The site on this PAAR domain-containing protein from Burkholderiaceae is marked by a lysine, which offers a binder both a greasy stem to lean on and a positive tip to pair with. The binder here was a nanobody of 119 residues, numbered sequentially rather than by an antibody scheme. All structures and outcomes below are model predictions, untested in the lab.

Target sequence: MPKMMALKGNLTTTGGQVLDGDHSNLDNGQPYTYHMALASCGHCGQTGPILGTANTWSVGSTHSVLDGDIVMCACPHGNNRVIARSTTYYSE

Starting nanobody: EVQLLESGGGLVQPGGSLRLSCAASGRLSSKHTLAWFRQAPGKERELVSEILIGGYIDYADSVKGRFTISRDNSKNTLYLQMNSLKPEDTAVYYCNAALYTLYGTYNYWGQGTLVTVSS

That lysine, the target's K8, began in a salt bridge with the binder's D58, with the binder's L47 and E50 packed against it. The binder's CDR2 loop also covered target Q17 and L19, while CDR3 reached from target G9 and L11 across to R85 and Y89. Each new design was made from the best so far, the working design, and compared with it. All swaps were in the binder.

## Design 1: two serines in CDR3

The swaps were G to S at position 104, which had grazed target R85 and Y89, and Y to S at position 106, which had rested on Y89. The design was inferior by the score. The model could not place it confidently. Losing an aromatic ring or glycine's flexibility might have been responsible.

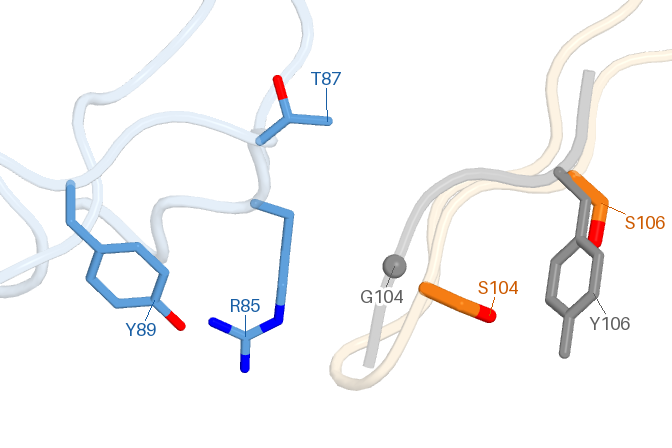
G to S at 104 and Y to S at 106 near target R85, T87 and Y89, with old side chains gray, new ones orange and target residues blue. In every panel, a dashed line is a polar contact in that particular model; the text follows the consensus of the predictions, so the two can differ.

## Design 2: a larger ring at 108

Y to W at position 108 replaced a residue that only brushed target S91. The score was essentially unchanged, and the swap was not kept. W108 lay against target Y90, and the binder's T105 and N107 formed hydrogen bonds to target T88, so extra contacts along this edge brought no evident benefit.

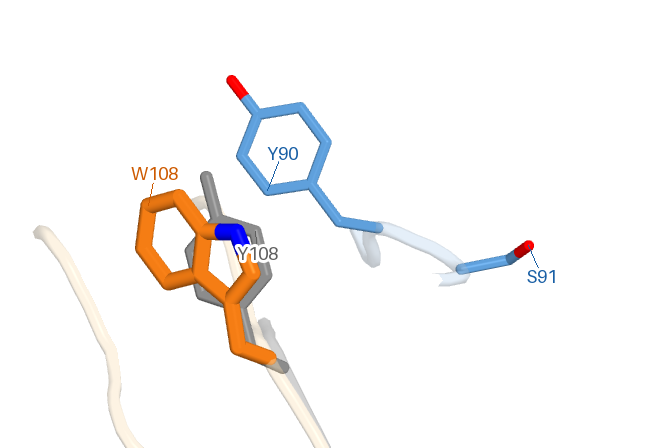
Y to W at 108, with target Y90 and S91.

## Design 3: positions 56, 104 and 106

Y to T at position 56 removed a ring lying on target L19, S40 and T47. With it came G to Y at position 104, lightly touching target R85 and Y89, and Y to R at position 106, set against Y89. By the score, the trio was inferior. No reliable binding mode emerged. Reduced cover over L19 is one possible cause among several.

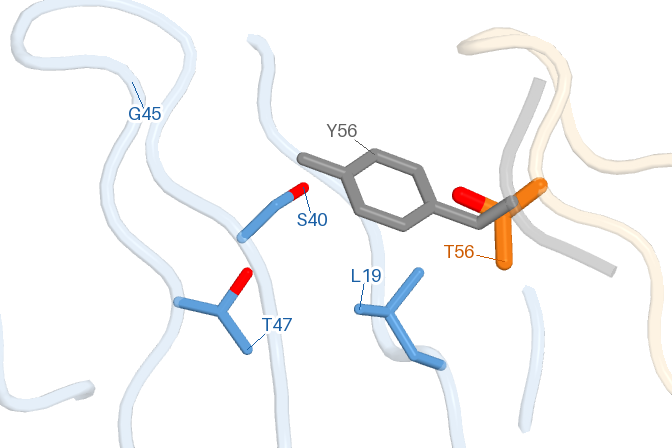
Y to T at 56, with target L19, S40 and T47.

## Design 4: polar residues at 53 and 105

I to N at position 53 changed a residue that packed on target Q17 and hydrogen-bonded to it through the backbone. T to D at position 105 changed one that skimmed target T87 to Y89. This pair was inferior by the score, and its placement was uncertain. Asparagine keeps the backbone but offers less nonpolar surface, which may have mattered.

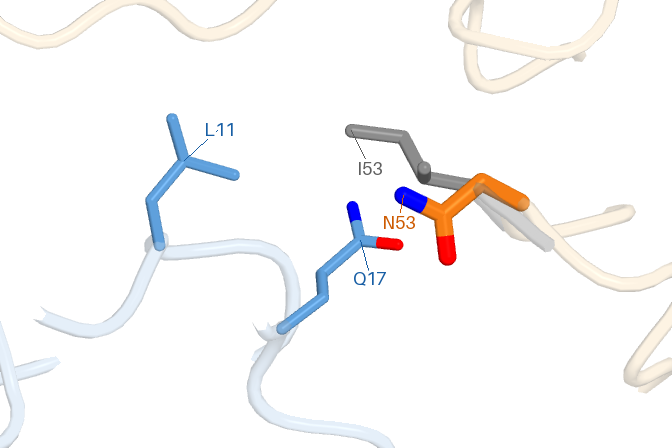
I to N at 53, with target L11 and Q17.

## Design 5: isoleucine at 100

The lone swap was Y to I at position 100, where tyrosine had covered target G9 and L11 and hydrogen-bonded to target Q30. The result was inferior by the score. It had no trustworthy pose, perhaps because a short, branched side chain fits poorly over the flat patch at G9.

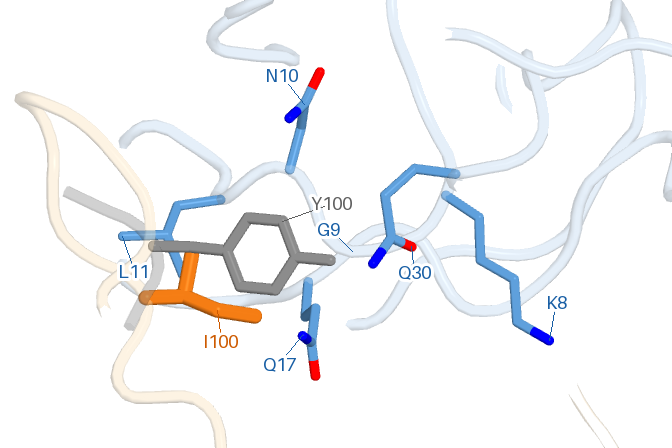
Y to I at 100, with target G9, L11 and Q30.

## Design 6: positions 100 and 108

Y to G at position 100 removed the side chain facing target G9, L11 and Q30, while Y to L at position 108 altered the faint contact with target S91. The score rated this design inferior. The model found no convincing arrangement, and the space left empty at 100 is the likelier explanation.

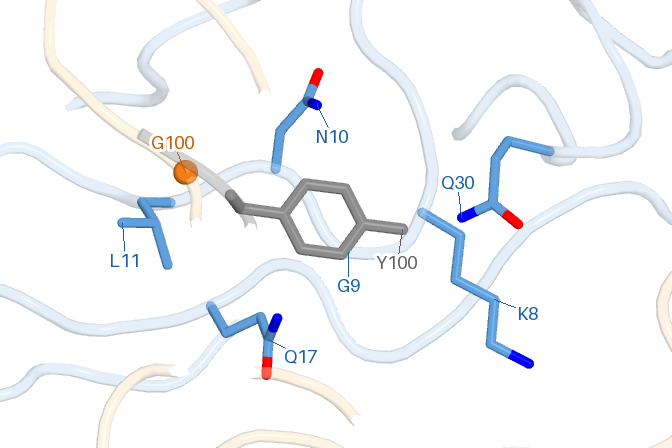
Y to G at 100, with target G9, L11 and Q30.

## Design 7: phenylalanine at 100

Y to F at position 100 kept the ring over target G9 and L11 but dropped the hydroxyl bonded to target Q30. The design was about level by the score and was set aside. F100 still covered G9 and L11, and the binder's T33 gained a hydrogen bond to target Q17. Packing seemed to matter more here than the hydroxyl.

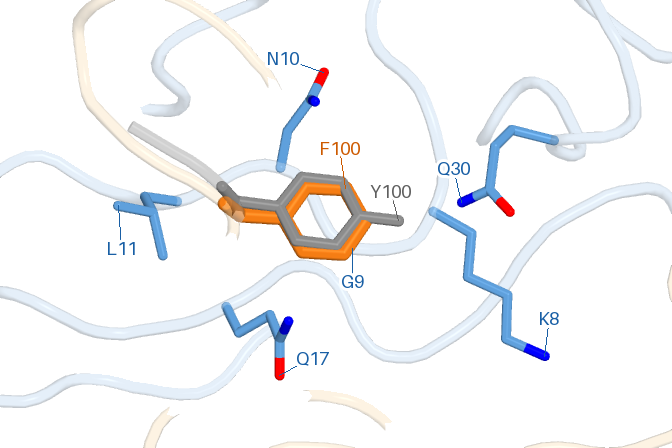
Y to F at 100, with target G9, L11 and Q30.

## Design 8: phenylalanine at 106

Y to F at position 106 trimmed the hydroxyl from the ring leaning on target Y89. The score hardly moved, so the starting nanobody remained the working design. F106 packed on target Y90 instead, suggesting that this ring had no strongly preferred partner.

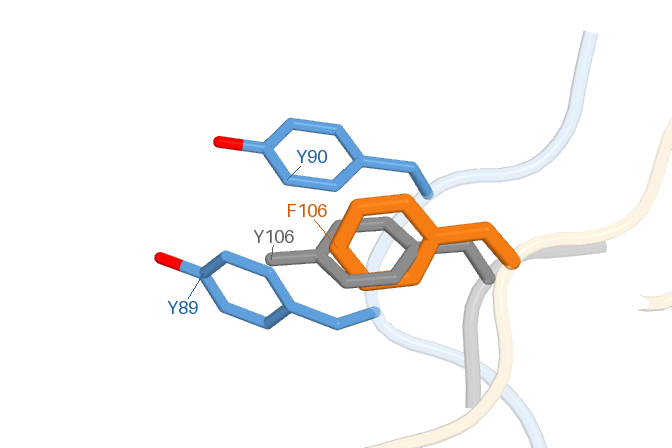
Y to F at 106, with target Y89 and Y90.

## Design 9: positions 33 and 102

T to V at position 33 affected a marginal contact with target Q17. L to N at position 102 replaced a residue that lay on target I83 and made a backbone hydrogen bond to target R85. Together they were inferior by the score. Without a dependable pose, the loss could not be assigned to either swap.

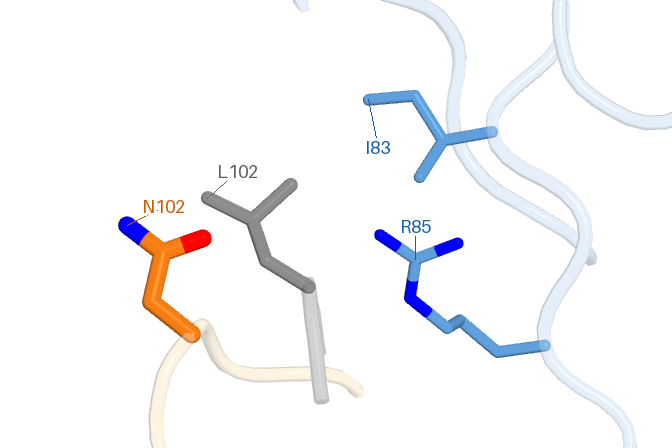
L to N at 102, laid onto the earlier design's pose, with target I83 and R85.

## Design 10: positions 53, 100 and 105

This design combined I to M at position 53, against target Q17; Y to K at position 100, over target G9, L11 and Q30; and T to N at position 105, barely reaching target T87 to Y89. It proved inferior by the score and could not be positioned with confidence. A positive charge on a nonpolar patch near target K8 is a plausible culprit.

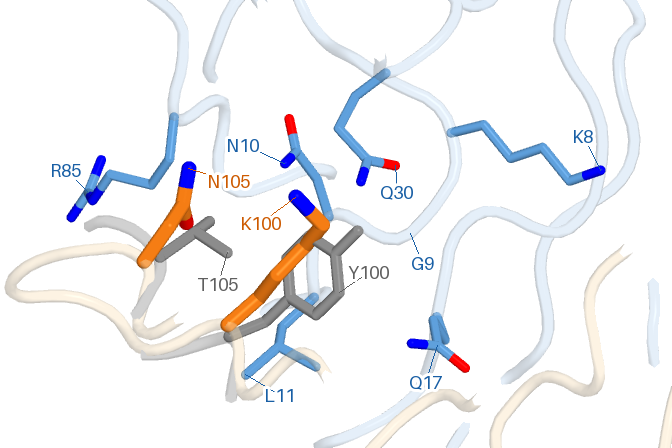
Y to K at 100 and T to N at 105, with target K8, G9, L11, Q30 and R85.

## Design 11: alanine at 53

I to A at position 53 shortened the residue that packed on target Q17 and bonded to it through the backbone. By the score, alanine was inferior. The pose became uncertain. Since alanine can make the same backbone bond, the larger side chain probably helped hold this contact together.

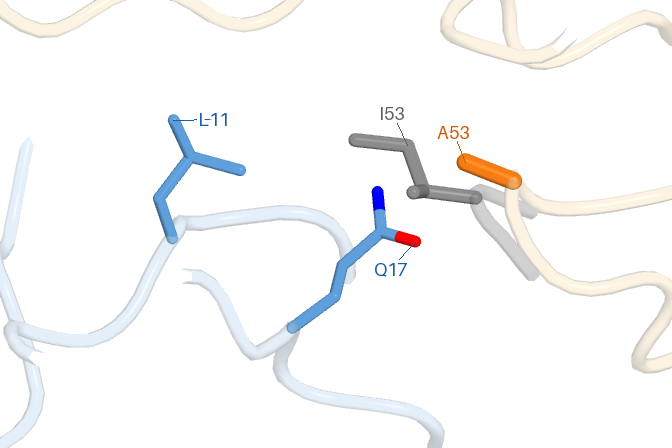
I to A at 53, with target L11 and Q17.

## Design 12: positions 102 and 104

L to E at position 102 changed the residue touching target I83 and R85, and G to S at position 104 changed the one grazing target R85 and Y89. The pair was superior by the score and became the working design.

E102 kept the backbone bond to R85 but lost the packing on I83, S104 only brushed R85, and the binder's E44 settled against target L26. A negative charge near R85 may have helped, although no salt bridge appeared and neither swap was tried alone.

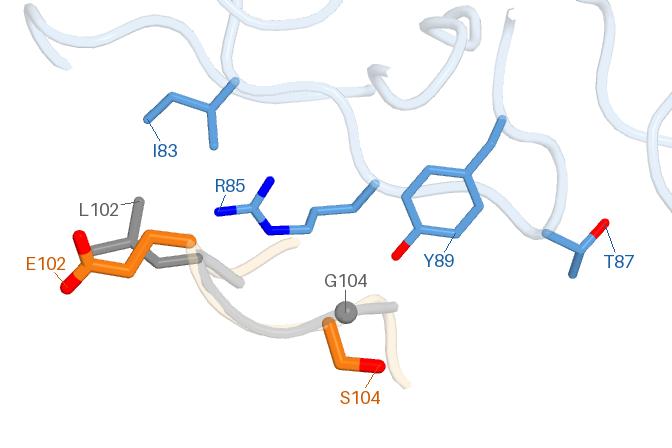
L to E at 102 and G to S at 104, with target I83, R85 and Y89.

## Design 13: positions 33, 50 and 52

The swaps were T to Y at position 33, on the fringe of target Q17; E to F at position 50, by now salt-bridged to target K8; and L to I at position 52, on target Q17 and L19. The design was far inferior by the score, with no credible pose. Replacing one of the lysine's acidic partners with a bulky ring was likely costly, though crowding at 33 could have contributed.

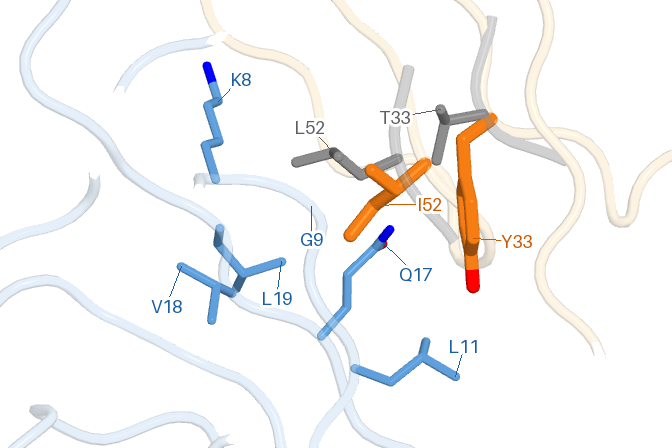
L to I at 52 and T to Y at 33, laid onto the earlier design's pose, with target K8, Q17 and L19.

## Design 14: methionine at 100

Y to M at position 100 replaced a ring that now covered target G9, N10 and L11 and hydrogen-bonded to target Q30. The score judged it far inferior. M100 still touched G9 and L11, but the N10 and Q30 contacts vanished, as did that of the binder's E44 with target L26. In these surroundings, methionine apparently filled the space less well.

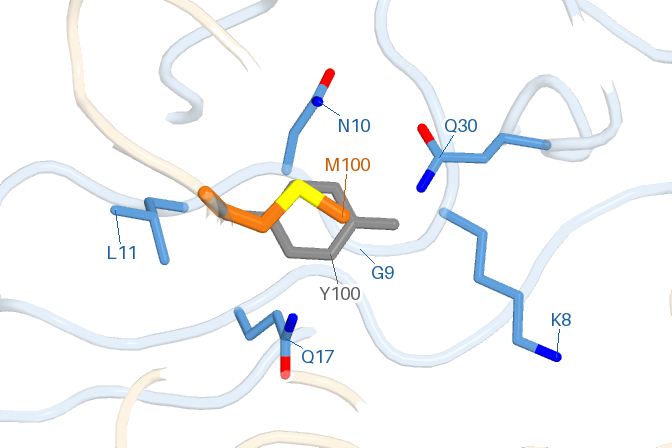
Y to M at 100, with target G9, N10, L11 and Q30.

## Design 15: positions 50, 53 and 100

E to D at position 50 shortened an acid paired with target K8, and I to L at position 53 reshaped the residue on target Q17. Y to M at position 100 again replaced the ring at target G9, N10, L11 and Q30. This combination was superior by the score, and all three swaps entered the working design.

D50 kept the salt bridge, L53 kept both Q17 contacts, and M100 packed on Q30 as well as G9 and L11. The binder's N96 gained a hydrogen bond to Q30, its F37 met target L26, and its L47 traded a backbone bond with target G29 for one with H23. Binder E44 left L26, and binder Y56 left target T47. Methionine's effect thus depended on its company, perhaps because the other swaps let the nanobody sit differently.

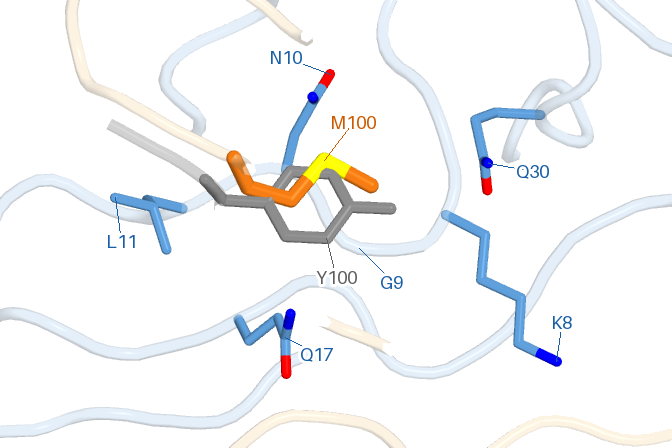
Y to M at 100, with target G9, L11 and Q30.

## Design 16: positions 50, 58 and 103

D to E at position 50 and D to K at position 58 changed both salt-bridge partners of target K8; D58 also sat near the like-charged target D20. Y to F at position 103 altered a slight contact with target R85. The outcome was far inferior by the score, and the model could not settle on a pose. Glutamate had paired with K8 before, so suspicion falls on K58, whose repulsion of K8 may have outweighed any attraction to D20.

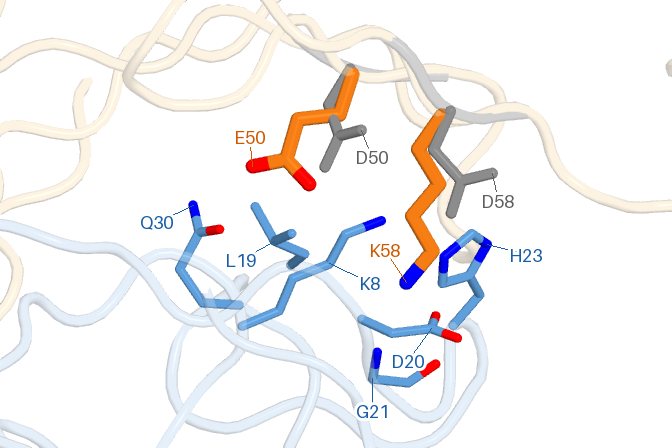
D to K at 58 and D to E at 50, laid onto the earlier design's pose, with target K8, D20 and H23.

## Design 17: positions 52, 53 and 103

L to I at position 52, on target L19, joined L to F at position 53, on target Q17, and Y to W at position 103, just touching target R85. By the score, this design was inferior.

All three kept their contacts, and binder D58 met target H23. However, binder F37 lost target L26, and binder L47 lost both its K8 packing and its backbone bond to H23. The new shapes may have nudged the framework away.

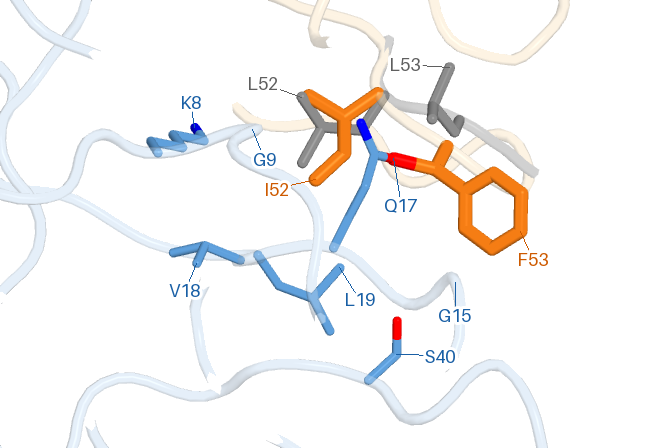
L to I at 52 and L to F at 53, with target Q17 and L19.

## Design 18: aspartate at 55

G to D at position 55 changed a CDR2 residue with no steady target contact. It was superior by the score and was kept. D55 had no lasting contact either, though the binder's L52 now packed on target K8. The contacts do not readily explain the gain; an effect on loop shape or overall charge is possible.

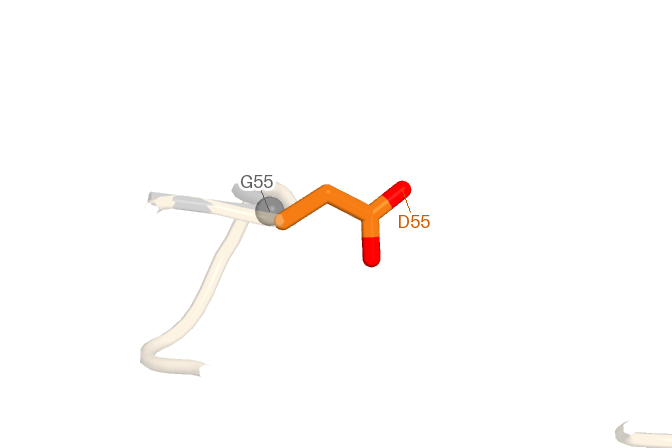
G to D at 55, with no target residue close enough to be drawn.

## What this target wants

Design 18 was the best overall, far superior to the start by the score and with a confidently predicted interface. It carried D50, L53, D55, M100, E102 and S104.

Final nanobody: EVQLLESGGGLVQPGGSLRLSCAASGRLSSKHTLAWFRQAPGKERELVSDILLGDYIDYADSVKGRFTISRDNSKNTLYLQMNSLKPEDTAVYYCNAALMTEYSTYNYWGQGTLVTVSS

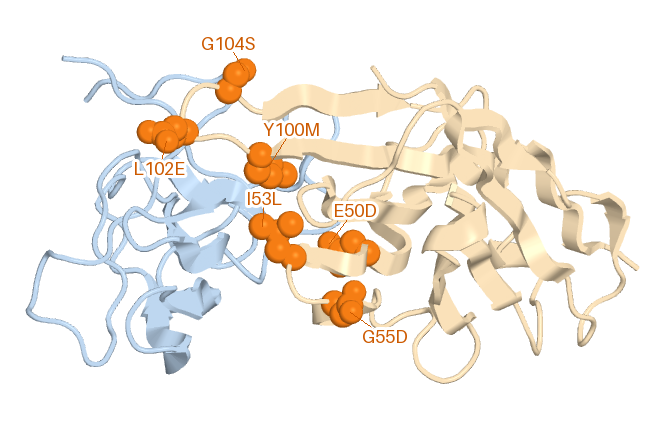
The final complex, with the target pale blue, the binder pale orange and side chains that differ from the start as orange spheres.

The predictions favor surrounding target K8 with acids at binder positions 50 and 58 and leucines at 47 and 52. They favor a medium-sized nonpolar residue at binder position 53, packed on target Q17 alongside a backbone hydrogen bond, while the binder's L52 and Y56 cover target L19. Binder position 100 needs broad nonpolar cover for target G9 and L11: tyrosine and phenylalanine were comparable, and methionine was favored only together with D50 and L53.

Around this core, the final model had binder F37, R45 and W109 against target L26 and G29, and binder N96 and N107 hydrogen-bonded to target Q30. Binder E102 packed on target I83 and, with T105, bonded to target R85. An acid at binder position 55 was favored without touching the target.

The predictions argue against alanine at 53 and isoleucine at 100. Less certainly, since these came in combinations, they disfavor a ring at 50, a positive charge at 58 or 100, and glycine at 100. New aromatic contacts with target Y90 offered no predicted advantage.